Designing a minibinder against PtsN

A histidine on a β-strand, with a glycine-rich loop and two helical stretches for neighbours, marks this site on PtsN, the PTS IIA-like nitrogen-regulatory protein from Rhodobacterales. The binder was a helical miniprotein of 91 residues. All structures and binding effects described here came from computation, and none was measured.

Target sequence: MELLDIIGSDAVMTGLKVGSKKRLLQEMASFAAGRDPLVPASQCLDALQERESLGPTGMGGGVAIPHARLSQLDRVVGYFARLEKPVDFEAVDGLPVDLVFMLLAPQEAGAEHLRALARVSRTLRDAQICDKLRSTGDASALYAILTEPAASRAA

Starting binder: SIISALEQLIEVLIWFDEDSADELIKIYQEAIEKGDIEKLIEILYQAKKKQVKKLMEQGEYSEVNALIIYYENIMKMIKEAKKKKKKKKKQ

Predicted structure:
């Protein structure tokens, strides 16, 4: 599974301005709902908040991967935002979050959502990739950085 | 539920050691199919111990602290869910 299979080129935001985790989750849910009729905004937000209540999805290094399962989805999909200003996400390392990858999966996804989470984590734990994501100003560049395969473009 | 708490534990373990992802996902799938929850809990405990040791050897102390906090919170949820099950069965 590659990030190209999870996130589309139109699923990337830059310069998102929010003042709280709650507003961030609201904006991410609305963004997905505006792009995918299988994502009802209020159901998405409720599922994200329910998952977050079990333990924060701010994993450290300024990265959060809020995620949830939705009954109407038929595949795993991802949405990315770089925040204008970092937001407190209750991350264990105490650092605020500026890179957010929202991962949405079918209710019956089984292990597929865990494989998607593993693939996203590999990218977003890479400090060089995160440096690039923070230094670009434009959504198409963010998408290219996120989805760049390790070896395929040189050939 | 206990299953959703165990999924969250797997998510945490994958985040701190993506090399273990394929094995953990396989174990999770087998446990769900067989309903072998106690075996899954034991295997995830051993995986956490290995990851803590690895991170300690690498000097990644803030990540060790993060991993331990997440693990303890999830285990608390599992213990509370088991306590509810035992109380309900007794009644």
């Amino acid at each position: 599974m590659e990030l190209l299979d999870i996130i589309g080129s139109d699923a990337v935001m830059t310069g998102l301005k929010v003042g709280s985790k709650k507003r961030l989750l609201q904006e991410m849910a609305s963004f997905a709902a505006g792009r995918d009729p299988l994502v009802p905004a209020s159901q998405c937000l409720d599922a994200l908040q329910e998952r977050e209540s079990l333990g924060p999805t701010g994993m450290g290094g300024g990265v959060a991967i809020p995620h949830a399962r939705l009954s109407q989805l038929d595949r795993v999909v991802g949405y990315f935002a770089r925040l204008e200003k970092p937001v407190d996400f209750e991350a264990v390392d105490g650092l605020p979050v500026d890179l957010v990858f929202m991962l949405l999966a079918p209710q019956e996804a089984g292990a597929e959502h865990l494989r998607a989470l593993a693939r996203v984590s590999r990218t977003l734990r890479d400090a060089q990739i995160c440096d690039k994501l923070r230094s670009t100003g434009d959504a198409s560049a963010l998408y290219a950085i996120l989805t760049e395969p390790a070896a395929s473009r040189a050939a | 539920s206990i299953i959703s708490a165990l999924e969250q534990l797997i998510e945490v373990l994958i985040w701190f050691d993506e090399d273990s992802a394929d094995e953990l996902i396989k174990i999770y799938q087998e446990a769900i199919e067989k309903g072998d929850i106690e075996k899954l809990i034991e295997i995830l405990y051993q995986a956490k111990k290995k990851q803590v040791k690895k991170l300690m050897e690498q000097g990644e102390y803030s990540e060790v602290n993060a991993l331990i906090i997440y693990y303890e919170n999830i285990m608390k949820m599992i213990k509370e869910a088991k306590k509810k099950k035992k109380k309900k069965k007794k009644q």

That histidine is the target's His67. In the starting model, the binder's first helix lay across it, with Glu11 hydrogen-bonded to its ring and paired with the target's Arg51. The binder's second helix met the target helix bearing Ala111, Leu114 and Arg115, and its fourth lay against the target's Leu54, Pro56 and Val92. Each variant was built on the best design so far, the working design, and compared with it.

The first substitution was Q58E, in the binder's third helix, where Gln58 had no persistent contact with PtsN. It was predicted to be tolerated. The glutamate also stayed clear of the target, so its charge presumably had little to act on, and the starting sequence remained the working design.

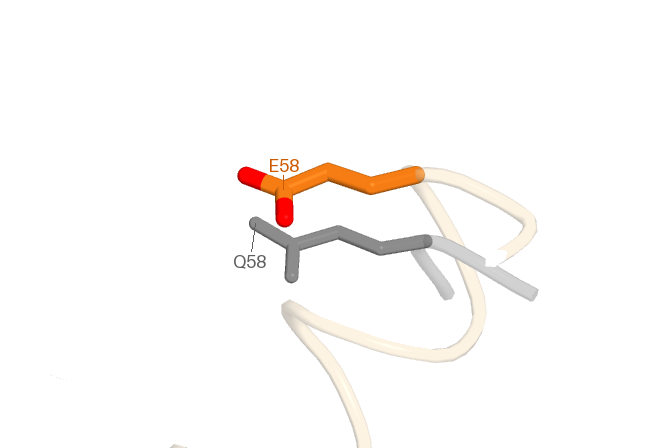
Q58E is shown with no target residue near enough to draw; in these close-ups the old side chain is gray, the new one orange and target residues blue. Dashes in these pictures mark polar contacts in a single prediction; a bond that most other predictions lack is treated as absent in the text.

N65Y replaced a fourth-helix asparagine that was likewise out of regular contact. Predicted affinity hardly moved, and the substitution was not kept. The tyrosine reached the target's Val92, but the binder's Tyr70 lost its packing and backbone hydrogen bond to the target's Pro56. One contact may simply have been traded for another.

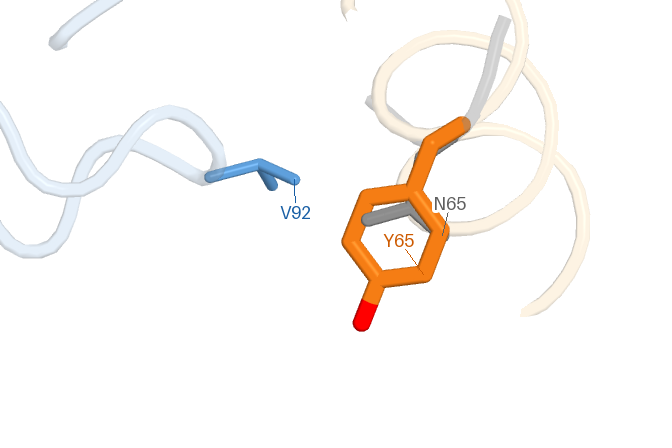
N65Y is shown beside the target's Val92.

M77A cut back a methionine, further along the same helix, that rested on the target's Leu54. The variant performed about equally in silico. Alanine no longer reached the target, which suggests that this hydrophobic contact contributed little. Met77 stayed.

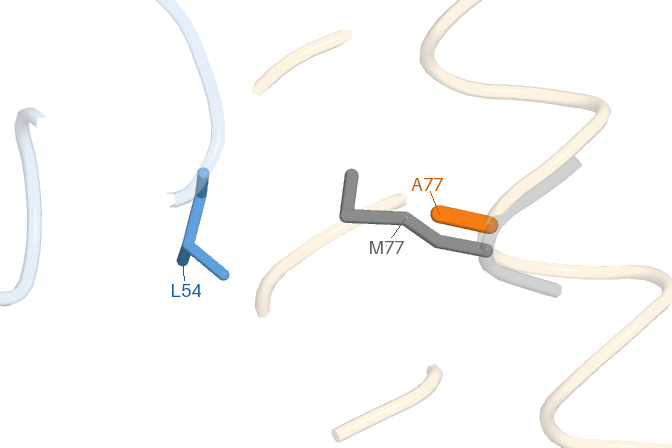
M77A is shown with the target's Leu54.

E63Q removed the charge from Glu63, a fourth-helix residue with no stable partner on the target. Predicted binding was essentially unchanged, and the variant was set aside. Gln63 found no partner either, although contacts moved elsewhere. The binder's Trp15 picked up the target's Thr57 and Gly58 while losing Ser121 and a hydrogen bond to the Met59 backbone. The binder's Gln8 also left the target's Arg51, and its Glu18 settled against Arg125.

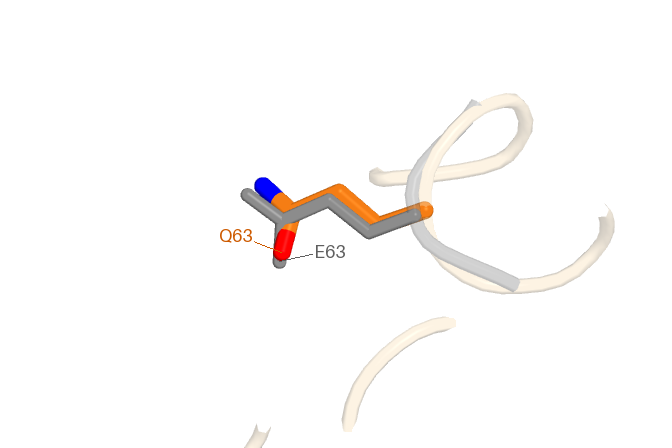
E63Q is shown with the old binder superposed on the new pose and no target residue within drawing range.

V12F put an aromatic ring in the first helix, where Val12 only grazed the target's Met59. This was predicted to be tolerated but brought no advantage, so valine remained. Phe12 lay against the target's Val92 and the binder's Glu18 formed a salt bridge with the target's Arg125, while the binder's Tyr70 gave up its hydrogen bond to the target's Pro56. Again, extra bulk near Val92 seemed to buy little.

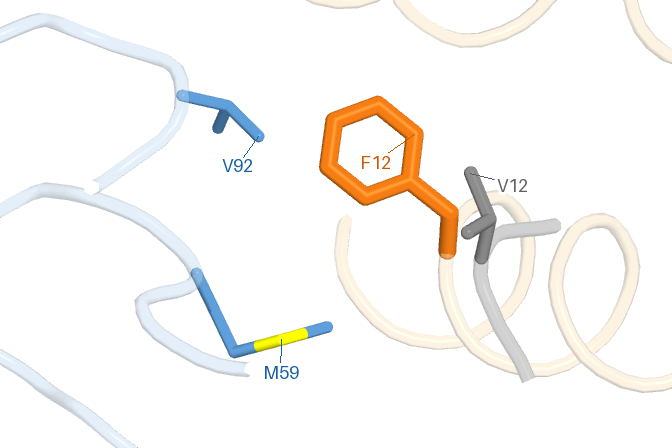
V12F is shown with the target's Met59 and Val92.

E18D shortened a second-helix glutamate that was in marginal contact with the target's Arg122 and Arg125. Predicted affinity stayed level, and Glu18 was retained. The aspartate made salt bridges to both arginines, while the binder's Tyr70 came off the target's Pro56. Ion pairs at a protein surface often barely repay the cost of displacing water, which may have been the case here.

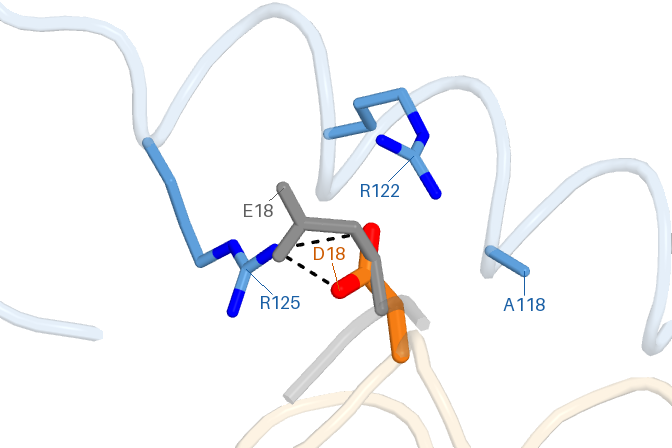
E18D is shown with the target's Ala118, Arg122 and Arg125.

E63D made the same shortening at the binder's Glu63, still without a regular contact. The variant outperformed the starting sequence in silico and became the working design. Asp63 formed a salt bridge with the target's Arg125, and the binder's Tyr70 let go of the target's Pro56. Neither glutamate nor glutamine had engaged the arginine from here, so a short, less flexible acid probably placed the charge better. The neutral result for E18D shows, however, that pairing with Arg125 was not sufficient from every position.

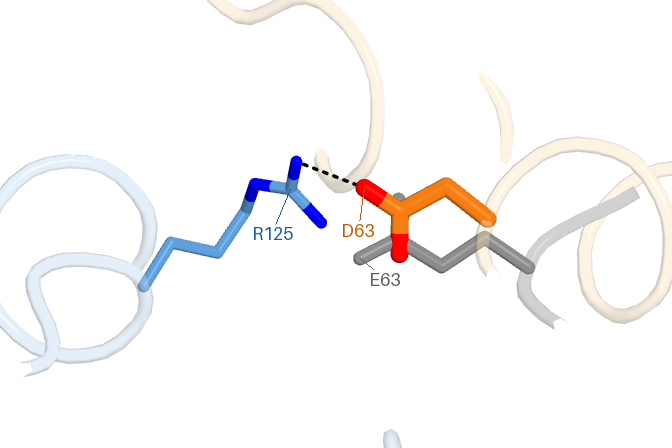
E63D is shown with the target's Arg125.

M56I placed a β-branched side chain in the third helix, at a methionine that did not engage PtsN. It made no appreciable difference to predicted binding and was not adopted. Isoleucine also sat away from the target, as one might expect for a neutral exchange of hydrophobic residues.

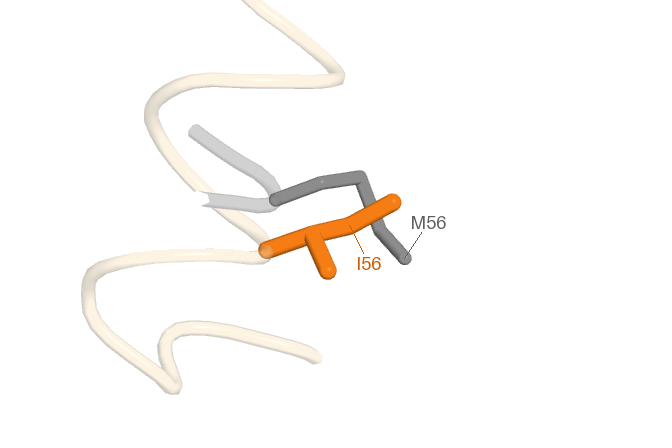
M56I is shown alone, with no target residue close enough to include.

Y70H altered the fourth-helix tyrosine, which by now lay on the target's Val92 and hydrogen-bonded to the backbone at Gly58 and Val92. The substitution was predicted to be tolerated, without a gain, and Tyr70 stayed. Histidine kept the packing on Val92 but neither hydrogen bond. Those bonds were apparently dispensable, and a smaller ring could serve.

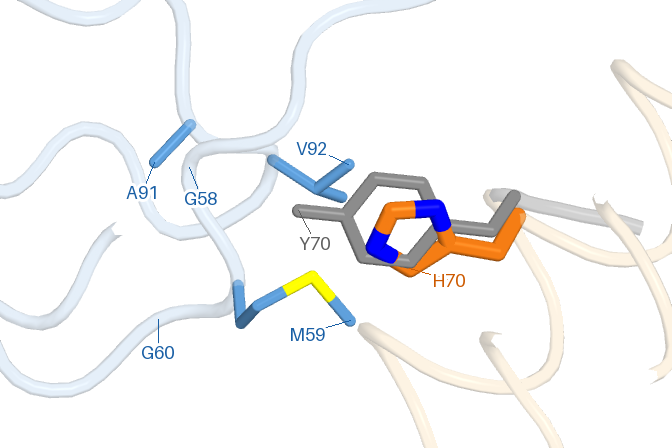
Y70H is shown with the target's Gly58, Met59, Gly60, Ala91 and Val92.

A66Y enlarged a fourth-helix alanine that sat against the target's Val92. Predicted affinity fell, and the variant was dropped. The tyrosine touched more of the target, reaching Gly55 and Pro56 as well as Val92 and hydrogen-bonding to the Pro56 backbone. But the binder's Asp63 lost its salt bridge to the target's Arg125, and Trp15 lost the target's Val63 and Leu124. The large ring probably propped the binder away from more valuable contacts.

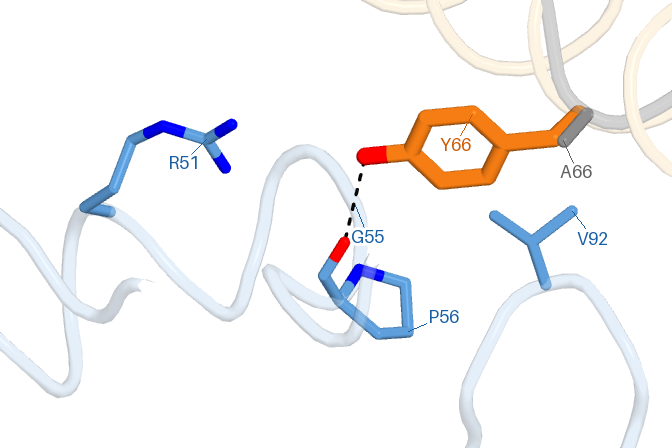
A66Y is shown with the target's Arg51, Gly55, Pro56 and Val92, the old binder overlaid on the new pose.

I14M changed a first-helix isoleucine that leaned on the target's Ala118. It was predicted to be advantageous and joined E63D in the working design. Met14 kept Ala118 and extended to Leu114, a turn away on the same target helix. A longer, unbranched side chain can follow a shallow hydrophobic surface, which likely explains the gain.

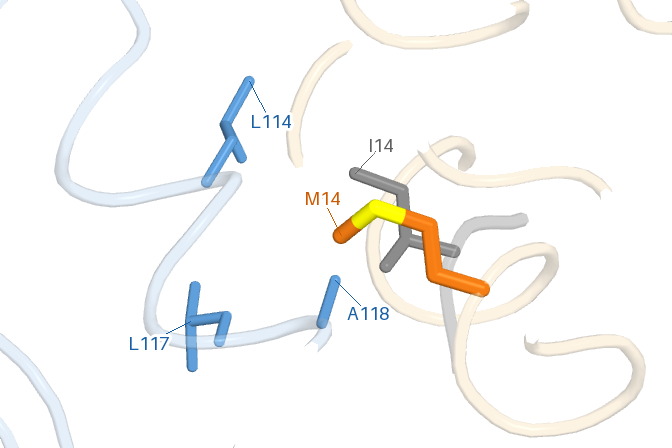
I14M is shown with the target's Leu114, Leu117 and Ala118.

W15M replaced the adjacent tryptophan, whose side chain lay among the target's Met59, Val63, Ile65, Ser121, Leu124 and Arg125, and whose backbone hydrogen-bonded to Arg125. Predicted binding was far weaker, so Trp15 remained. Methionine kept only the backbone hydrogen bond, and the binder shifted on the target. The binder's Asp63 parted from the target's Arg125, Ile69 from Val92 and Tyr70 from the Gly58 backbone. New contacts from the binder's Ile10 to the target's Leu114, and from Tyr70 to Gly55 and Pro56, did not compensate. The broad, rigid indole seems to have filled a pocket that a thin, flexible chain could not.

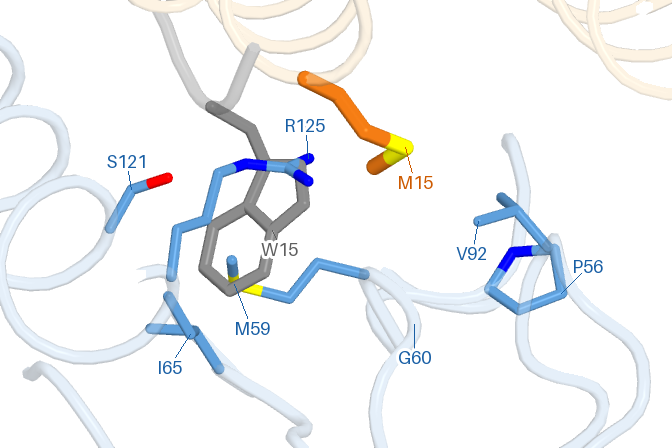
W15M is shown with the target's Pro56, Met59, Gly60, Ile65, Val92, Ser121 and Arg125.

Y28R put a positive charge in the second helix, where Tyr28 covered the target's Leu114. The variant underperformed in silico and was discarded. Arginine still touched Leu114, but its charge came close to the target's Arg69, and the binder's Gln29 lost a hydrogen bond to the target's Arg115. Repulsion on this arginine-rich surface is the likely cause, perhaps along with the loss of the ring.

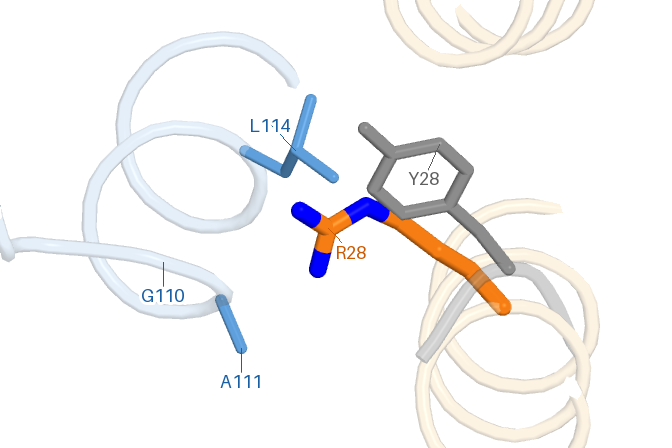
Y28R is shown with the target's Gly110, Ala111 and Leu114.

E7F exchanged an acid for an aromatic residue in the first helix. Glu7 had paired with the target's Arg69 in the starting model but now only brushed it. Predicted affinity rose, and the substitution was carried forward with I14M and E63D. Phe7 nestled against the target's His67, Gly110, His113, Leu114 and Leu117, while the binder's Ile10 gained contact with the target's Leu114 and Ile25 with Ala111. Burying a ring among histidines and leucines was probably worth more than an unreliable ion pair.

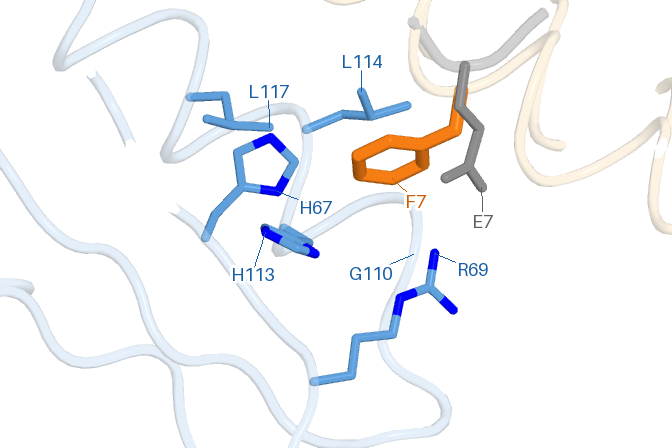
E7F is shown with the target's His67, Arg69, Gly110, His113, Leu114 and Leu117.

F16Y added a hydroxyl to a first-helix phenylalanine that just skimmed the target's Arg125. It was predicted to be severely damaging, and Phe16 was kept. Tyr16 lay against Arg125, while the binder's Glu11 lost its packing on the target's His67 and Ala66 lost Val92. These modest changes do not account for so large an effect. The hydroxyl may have disturbed the binder's own packing, but that is a guess.

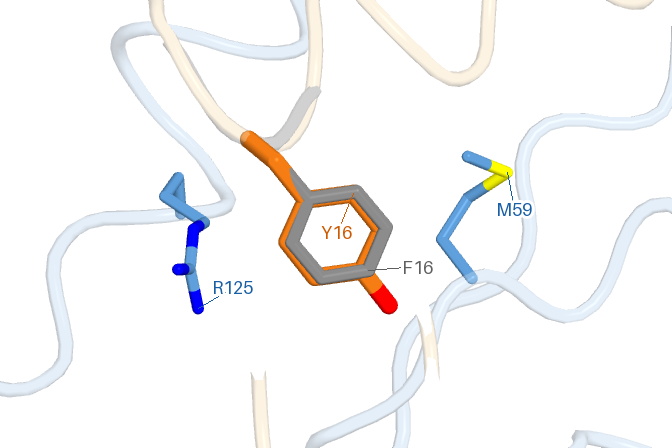
F16Y is shown with the target's Met59 and Arg125.

W15M was then tried in the background containing Phe7. The tryptophan occupied the same pocket on the target and hydrogen-bonded to the backbone of Met59. Predicted affinity fell steeply, and the variant was rejected. No reliable bound arrangement emerged, so there were no new contacts to interpret. The added phenylalanine evidently could not stand in for the indole.

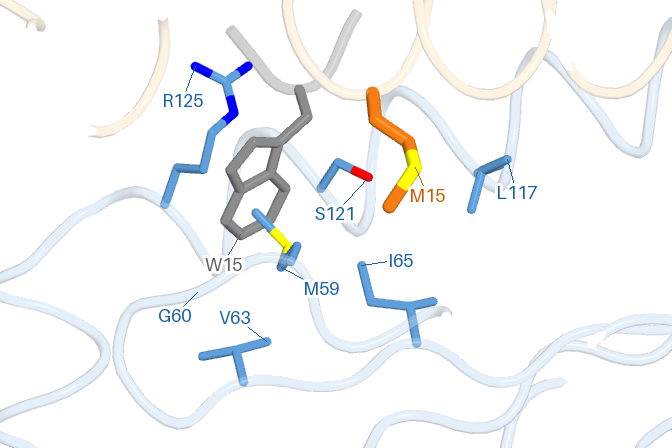
W15M is shown with the target's Met59, Gly60, Val63, Ile65, Leu117, Ser121 and Arg125.

The best design overall therefore carried E7F, I14M and E63D. It far outperformed the starting binder in silico, and its interface was modelled with confidence.

Final binder: SIISALFQLIEVLMWFDEDSADELIKIYQEAIEKGDIEKLIEILYQAKKKQVKKLMEQGEYSDVNALIIYYENIMKMIKEAKKKKKKKKKQ

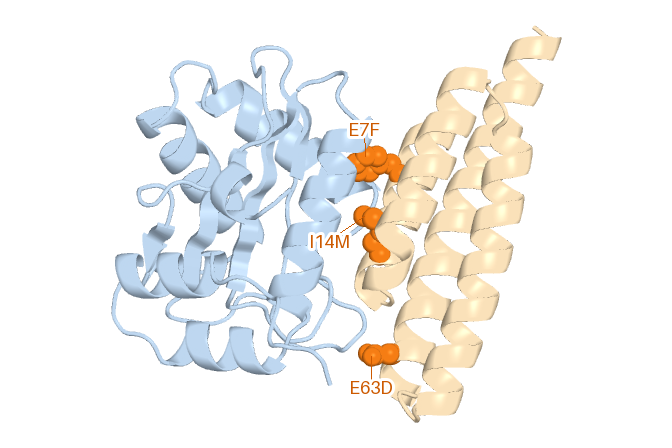
The final complex is shown with the target pale blue, the binder pale orange and side chains that differ from the start as orange spheres.

The predictions favor an interface carried by the binder's first helix. Position 15 wants tryptophan in the target pocket lined by Met59, Val63, Ile65 and Leu124. Position 7 wants an aromatic ring against the target's His67, His113 and neighbouring leucines, and position 14 a long, flexible hydrophobic chain over Leu114 and Ala118. Beyond that helix, they favor a short acid at binder position 63 facing the target's Arg125, and tyrosine at 28 over Leu114. The binder's Glu11 held the target's Arg51 and His67 in both the starting and final models, though it was never varied. Binder positions 12, 18, 56, 58, 65, 70 and 77 accepted the substitutions tried without predicted benefit. The predictions argue against replacing the binder's tryptophan with a slimmer chain, adding a hydroxyl at 16, putting bulk at 66 or bringing a positive charge near the target's Arg69.